User: The target is a putative restriction endonuclease domain-containing protein from Cyanobacteriota.

Target sequence: MLTSEIISQETLFNLPENTEWVDGQLLEKNGVTFQHSKIQSRLDYFWRNYMIAHNLGGEVCVEVPCRTLQQIRRPDVAYITQDLLEQFGEFNTLPQSFPLVAEVASPTDLIEDFLAKAEEYLEASCAEVWLIIPKVKYILILTEDQFLRFKSGEVAKTQKVLPEFSLVVDELFK

Starting minibinder: MSFSEFLREIIASKNSHDLDYLLGELAGFFGNERLAKRFIRALARSAGKDYEEFEKLPPEERRRLFREFLEKVFF

Backbone model:
């Protein structure tokens, strides 16, 4: 591809389902496996349950597109605070990253690409990224100055967003 | 080269105590200088230091902390 394309407002509003905007192109996301879907669904539940139980406001959502600096990405699970939700109102594509996102690795993902995607969110106003690697049952948590790994037998904890949330790692991969 | 092989080679390097070396190798592997810098900040924070404090540590101490950090996060 030889052309540089500017992301239009129409693209931001009308991104086709199951697509992302990457390097000036619409790319389809791969379909999810049962394992991927189960992990994603469980994390959505754990974050949403905590949000509701502690009256935090905001919303937990899945596969909603957001703008990073040069891309439009669909994080597997995301949390948006009440203040940010009120700031943007009703949107189809969030014009920045969600403050908390999670990505579940597929078996074919290269770790360097997975980490680069996390950096992309962090550069776009994300405060905390959860990278979930089913093959080894790891939860990696990345923030501006933290790289943490939680594994089987441990308790994963949020660092910047959803204050005091914790999750027994094995409950996510069960 | 896999990520695990890359990390093992950096750990074994005579230069693994040198921050410029570490940044260069990480930035090259990731293709992303910002990610490499954030990785070093996270390493420093894991030892309770900011970047400047970490940079001033004895070279052997930096090497030990680097190895401990990698083991904790990736191994």
């Amino acid at each position: 591809m030889l052309t540089s394309e500017i992301i239009s407002q129409e693209t931001l509003f009308n991104l086709p389902e199951n697509t992302e905007w990457v390097d000036g192109q619409l790319l389809e996301k791969n379909g999810v496996t049962f394992q991927h879907s189960k992990i994603q669904s469980r994390l959505d539940y754990f974050w949403r349950n905590y949000m509701i139980a502690h009256n935090l406001g905001g919303e937990v959502c899945v596969e909603v597109p957001c703008r990073t600096l040069q891309q439009i990405r669909r994080p597997d699970v995301a949390y948006i605070t009440q203040d940010l939700l009120e700031q943007f109102g009703e949107f189809n594509t969030l014009p920045q990253s969600f403050p908390l996102v999670a990505e579940v690795a597929s078996p074919t993902d290269l770790i360097e690409d997975f980490l680069a995607k996390a950096e992309e969110y962090l550069e776009a106003s994300c405060a905390e990224v959860w990278l979930i690697i089913p093959k080894v049952k790891y939860i990696l948590i990345l923030t501006e100055d933290q790289f943490l790994r939680f594994k089987s037998g441990e308790v994963a904890k949020t660092q910047k967003v959803l204050p005091e949330f914790s999750l027994v790692v094995d409950e996510l991969f069960k | 080269m896999s990520f695990s092989e890359f990390l093992r080679e950096i750990i074994a390097s005579k230069n693994s105590h040198d921050l410029d070396y570490l940044l260069g190798e990480l930035a090259g592997f990731f293709g992303n200088e910002r990610l490499a810098k954030r990785f070093i900040r996270a390493l420093a924070r894991s030892a309770g230091k900011d970047y400047e404090e970490f940079e001033k540590l004895p070279p052997e101490e930096r090497r030990r902390l680097f190895r401990e950090f990698l083991e904790k996060v990736f191994f």

Every structure and binding outcome here is a computational prediction, not a measurement.

The first round combines Leu65Tyr, Leu70Ala and Phe75Leu in the binder. What happens?

Reply: Predicted binding is stronger, and this variant becomes the working design. Positions 65 and 70, in helix 5, have no lasting contact with the target before or after, and the terminal residue 75 only grazes target Tyr138 and Arg149. Nearby, binder Phe74 shifts from target Phe147 to Ile111, and its backbone gains a hydrogen bond to target Arg149. The benefit may be indirect, and no single edit can be credited.

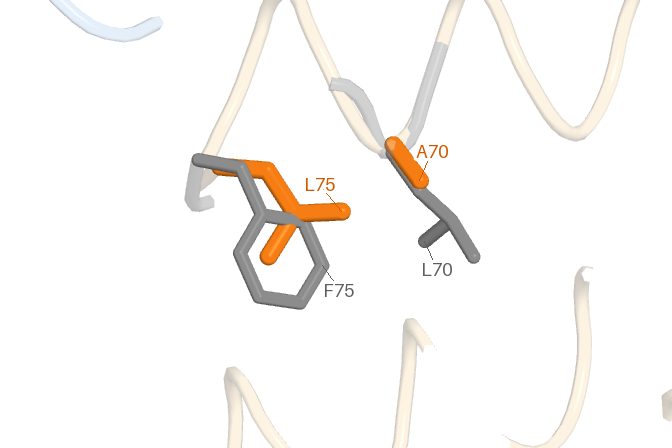
Phe75Leu and Leu70Ala, with old side chains in gray and new ones in orange; target residues, blue in other close-ups, are too distant to appear. Only one of the repeated predictions is pictured each time, with dashes for its possible hydrogen bonds; the text goes by what most predictions agree on, which may be fewer bonds.

User: What does Ala42Asn do in helix 3?

Reply: It makes predicted binding much weaker. Ala42 sits against target Gln146 and Phe147, whereas the asparagine variant cannot be placed reliably on the target. A larger, polar side chain probably does not fit this close approach, so alanine stays.

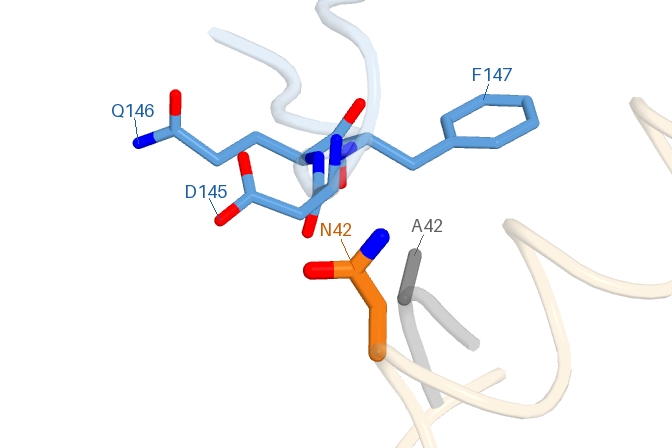
Ala42Asn beside target Asp145, Gln146 and Phe147.

User: And Lys14Gly, in the loop after helix 1?

Reply: Predicted affinity is higher, and Gly14 joins the working design. Neither residue steadily touches the target. Elsewhere, binder Phe30 gains contact with target Glu112, and binder Arg38 and Phe69 with target Phe147. Binder Phe29 and Phe74 leave target Ile111, and binder Arg34 leaves target Glu119. Glycine's flexibility may let the helices settle differently.

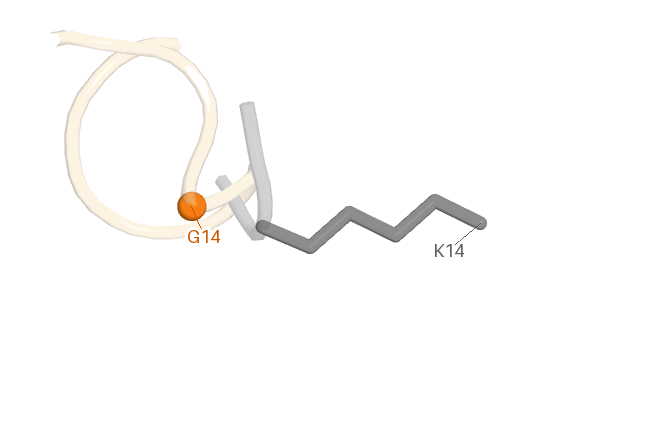
Lys14Gly, with no target residue near enough to be drawn.

User: How does Arg45Lys in helix 3 compare?

Reply: Binding is predicted to be stronger, so this edit is carried forward too. Lysine keeps the packing and salt bridge with target Asp145. It gives up arginine's contact with target Gln146, but also avoids its close approach to target Lys160. Less repulsion between positive charges plausibly explains the gain.

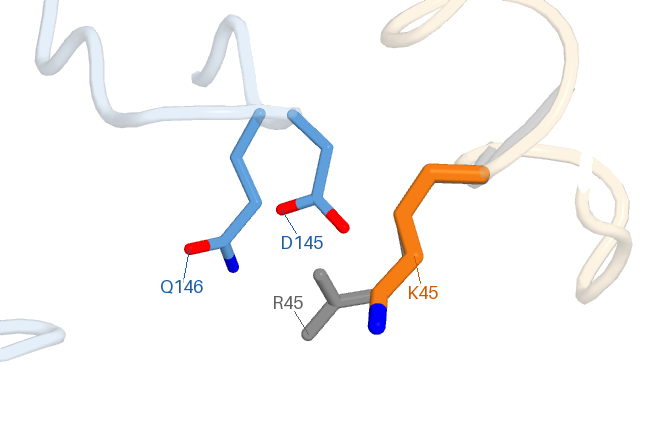
Arg45Lys with target Asp145 and Gln146.

User: The next round tries Phe74Thr in helix 5. What is the result?

Reply: Predicted affinity is far lower, and Phe74 stays. In the working design, its ring lies against target Leu115 and Phe147. Threonine offers only a backbone hydrogen bond to target Arg149. Binder Phe29 and Phe30 also lose target Glu112, and binder Arg38 loses target Phe147. New contacts from helix 3 to target Glu119 and Glu144 apparently cannot replace the lost hydrophobic packing.

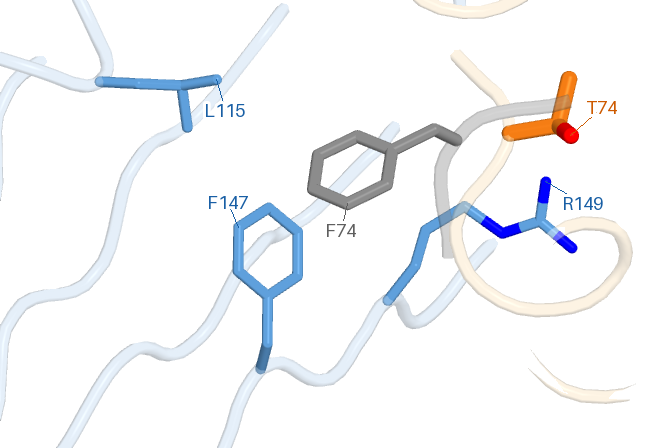
Phe74Thr with target Leu115, Phe147 and Arg149.

User: What about Phe3Ile in helix 1, together with Arg34Lys and Leu35Phe in helix 3?

Reply: The combination gives much weaker predicted binding and is dropped. Lys34 still touches target Glu123 but lacks arginine's salt bridge to it. Ile3 keeps the contact with target Ile111 and adds a backbone hydrogen bond to Glu112, while Phe35 retains target Leu115 and Glu119 and also reaches Phe147. The missing salt bridge or crowding at position 35 could be responsible, but this round cannot separate them.

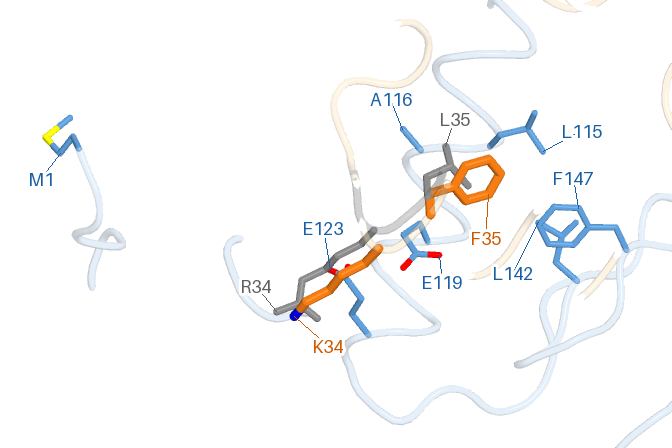
Leu35Phe and Arg34Lys among target residues including Leu115, Glu119, Glu123 and Phe147.

User: How does Arg38Lys fare, also in helix 3?

Reply: Predicted binding is far weaker. Arg38 rests against target Glu119, Leu122 and Phe147, forms salt bridges with Glu119 and Glu144, and hydrogen-bonds to the Glu144 backbone. With lysine, no dependable binding arrangement emerges. Charge alone seems insufficient: arginine's broad, flat guanidinium group can span partners that lysine's amine may not. Arg38 is kept.

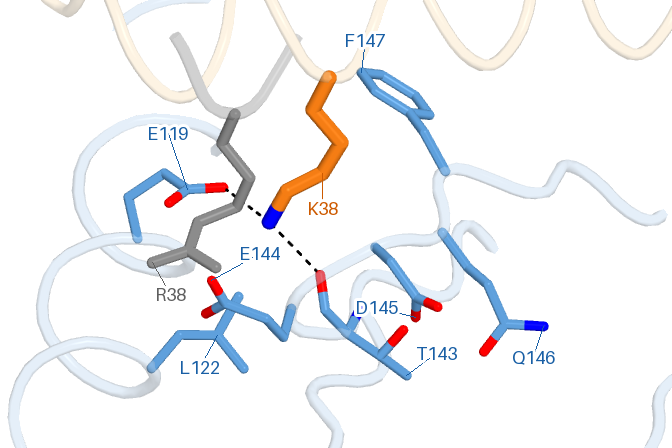
Arg38Lys amid target residues including Glu119, Leu122, Glu144 and Phe147.

User: What if Arg34His, Arg38Asn and Phe74Glu are made together?

Reply: Predicted affinity is much lower, and none of them is kept. The variant's position on the target is uncertain, so its contacts are unknown. The edits remove arginines that pair with target Glu119, Glu123 and Glu144, and replace the ring facing target Leu115 and Phe147 with a negative charge. Any of these could contribute.

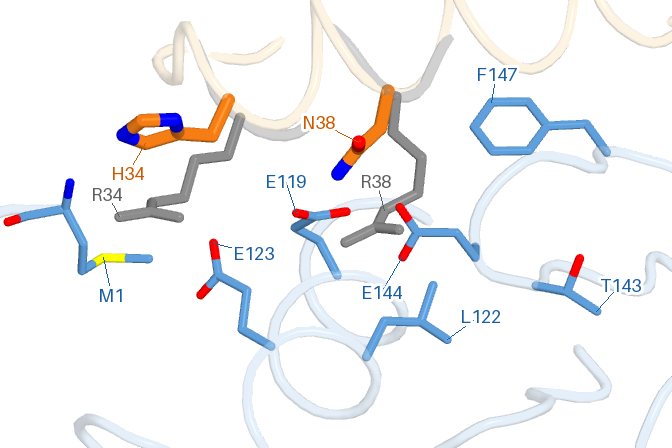
Arg38Asn and Arg34His laid onto the working design's pose, near target residues including Glu119, Glu123 and Glu144.

User: At the binder's C-terminal end, what comes of Glu71Asn, Lys72Arg and Leu75Phe?

Reply: Predicted binding is weaker, leaving the working design unchanged. Asn71 loses the hydrogen bond from the Glu71 backbone to target Arg149. Arg72 keeps its own backbone bond there, adds a hydrogen bond to the Arg149 backbone and forms a salt bridge with target Glu154, but brings positive charge close to Arg149. The Phe75 backbone bonds to target Tyr138, and binder Arg38 gains packing with target Glu144, while binder Phe74 loses target Leu115. The repulsion and losses may outweigh the additions.

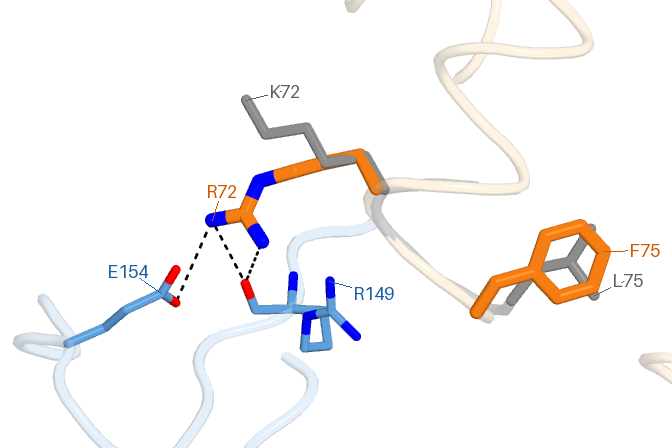
Lys72Arg and Leu75Phe with target Arg149 and Glu154.

User: And Leu75His on its own?

Reply: This edit leaves predicted affinity far lower, so leucine remains. Leu75 only brushes target Arg149, yet the histidine variant yields no trustworthy model of the complex. The contacts do not explain so large an effect.

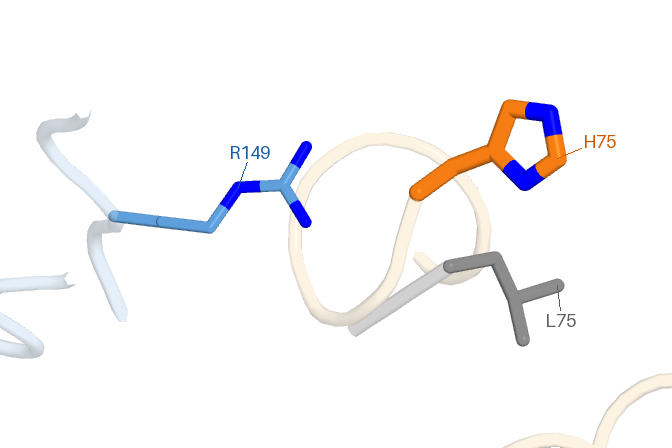
Leu75His superimposed on the working design's pose, beside target Arg149.

User: What happens with Arg38Gln?

Reply: Binding is predicted to be much weaker, and the edit is discarded. The variant has no well-defined placement. Glutamine can form hydrogen bonds, but it is shorter than arginine and cannot make the salt bridges to target Glu119 and Glu144. Together with the lysine result, this suggests that the site needs both arginine's charge and its shape.

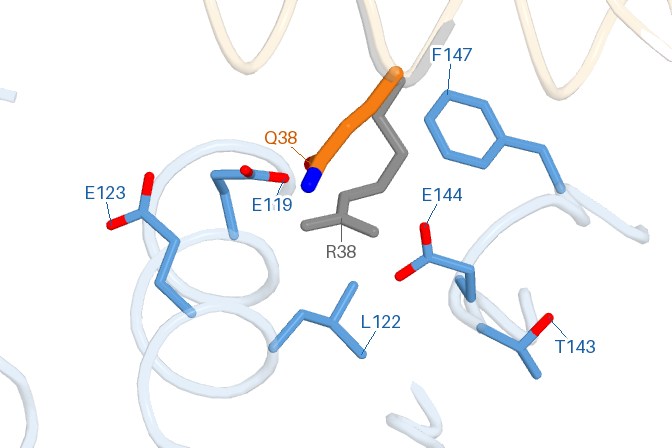
Arg38Gln laid onto the working design's pose, with target residues including Glu119, Leu122, Glu144 and Phe147.

User: How about Val73Gln in helix 5?

Reply: Much lower predicted affinity follows, and valine stays. Val73 nestles against target Phe147, while the glutamine variant cannot be positioned with confidence. A longer, polar side chain is probably a poor partner for that aromatic surface.

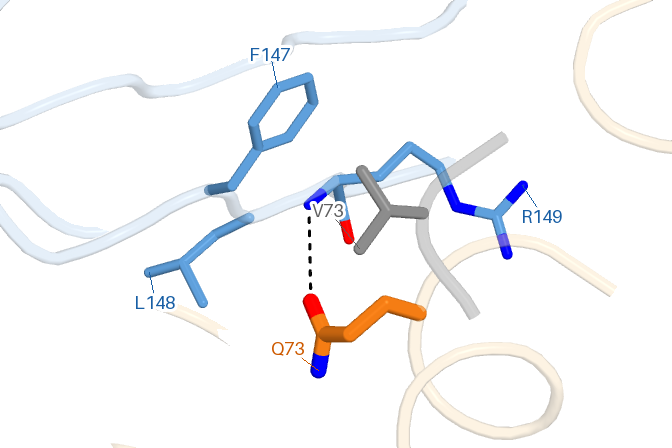
Val73Gln beside target Phe147, Leu148 and Arg149.

User: What is the effect of Arg34Glu?

Reply: Predicted binding is far weaker, so Arg34 is retained. Its salt bridge with target Glu123 gives way to neighboring negative charges, the likely cause of the loss. Binder Glu71 also loses its backbone hydrogen bond to target Arg149, though binder Phe3 gains contact with target Leu115.

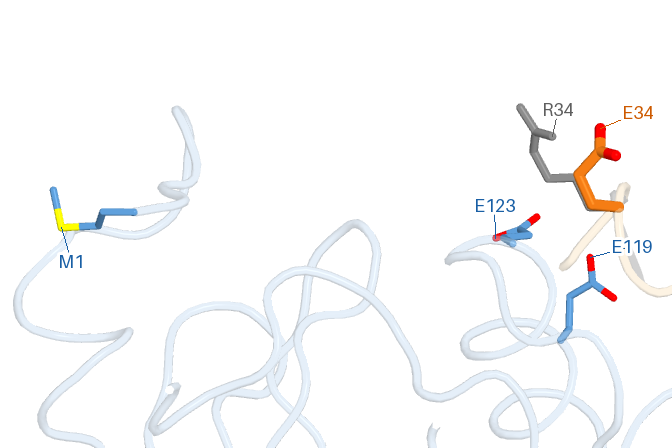
Arg34Glu with target Met1, Glu119 and Glu123.

User: Where does Phe3Leu rank?

Reply: Its predicted affinity is lower than the working design's, and Phe3 stays. Both side chains touch target Ile111, so the contacts alone do not account for the difference. The larger ring may simply cover that hydrophobic spot more fully.

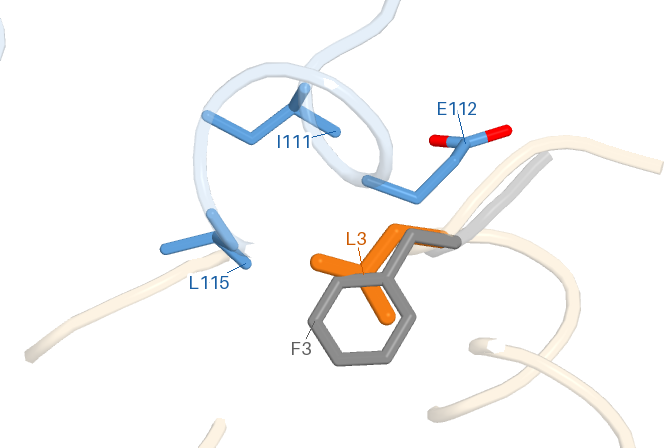
Phe3Leu near target Ile111, Glu112 and Leu115.

User: This round combines Ala12Asn, Arg41Lys and Lys45Arg. How does it turn out?

Reply: Predicted binding is much weaker, and all three edits are dropped. Position 12, in helix 1, makes no stable target contact either way. In helix 3, Lys41 keeps the salt bridge to target Glu144 and adds contact with Asp145. Arg45 regains target Gln146 but again approaches the positive charge of target Lys160.

Packing also shifts: binder Phe30, Arg38 and Phe74 lose target Glu112, Phe147 and Leu115, respectively, while binder Phe3, Arg34 and Arg38 gain target Leu115, Glu119 and Glu144. Reversing the favorable Arg45Lys edit probably contributes, but the other edits may too.

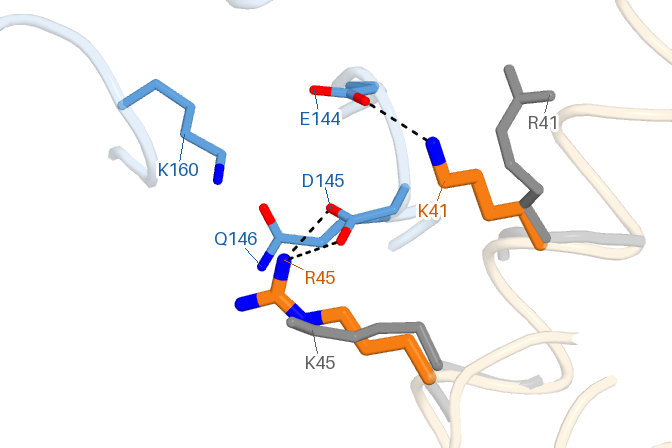
Lys45Arg and Arg41Lys with target Glu144, Asp145, Gln146 and Lys160.

User: What do Arg34Phe, Phe39Tyr and Val73Glu do as a set?

Reply: They leave predicted affinity far lower and are not carried forward. No reliable complex emerges, so only the old contacts offer clues. Phe34 cannot replace the salt bridge to target Glu123. Binder Phe39, in helix 3, and Val73 both meet target Phe147, where an added hydroxyl or carboxylate could be costly to bury. Each edit's share is unknown.

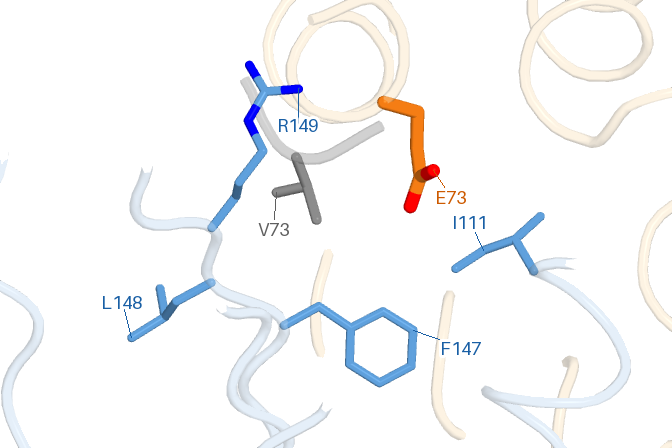
Val73Glu superimposed on the working design's pose, with target Ile111, Phe147, Leu148 and Arg149.

User: And Val73Trp?

Reply: Predicted binding is much weaker, and Val73 is kept. Valine fits against target Phe147, but the tryptophan variant finds no convincing placement. Since both polar glutamine and largely hydrophobic tryptophan fare badly, the position probably needs a compact side chain.

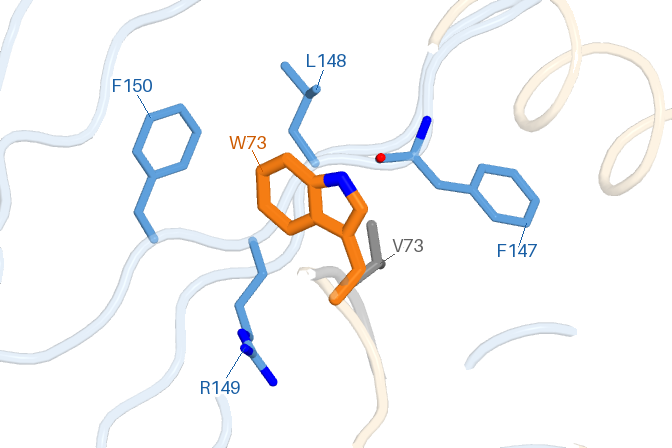
Val73Trp beside target Phe147, Leu148, Arg149 and Phe150.

User: Which design ranks best overall?

Reply: It is the working design from the fourth round, carrying Lys14Gly, Arg45Lys, Leu65Tyr, Leu70Ala and Phe75Leu. Its predicted binding is far stronger than the starting design's, and its interface is modelled with confidence.

Its sequence: MSFSEFLREIIASGNSHDLDYLLGELAGFFGNERLAKRFIRALAKSAGKDYEEFEKLPPEERRRYFREFAEKVFL

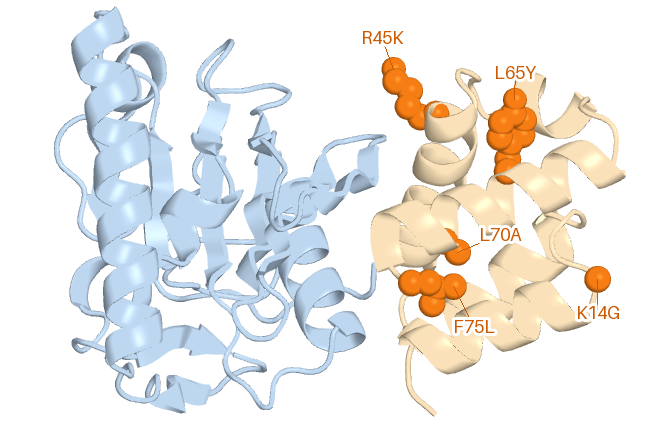
The whole final complex, with the target in pale blue, the binder in pale orange and side chains that differ from the start as orange spheres.

User: What does this target want from a binder?

Reply: The predictions favor hydrophobic coverage of target Phe147, on a strand, and of target Ile111 and Leu115, on a helix. Binder Phe3, Phe30, Leu35, Phe39, Phe69, Val73 and Phe74 supply it. Size appears to matter: phenylalanine is preferred over leucine at position 3 and over threonine at 74, while the positions beside target Phe147 at 42 and 73 favor compact alanine and valine.

They also favor positive side chains along helix 3, facing the target's acidic residues. Binder Arg38 pairs with target Glu119 and Glu144, and neither lysine nor glutamine substitutes for it. Binder Arg34 pairs with target Glu123, and binder Arg41 with target Glu144. At position 45, lysine is preferred, reaching target Asp145 while staying clear of Lys160. Gly14 and Leu75 are favored despite little or no direct contact, whereas Tyr65 and Ala70 are supported only as part of a group.

For higher predicted affinity, avoid placing like charges together, putting polar side chains against target Phe147, or adding bulk at binder positions 42 and 73.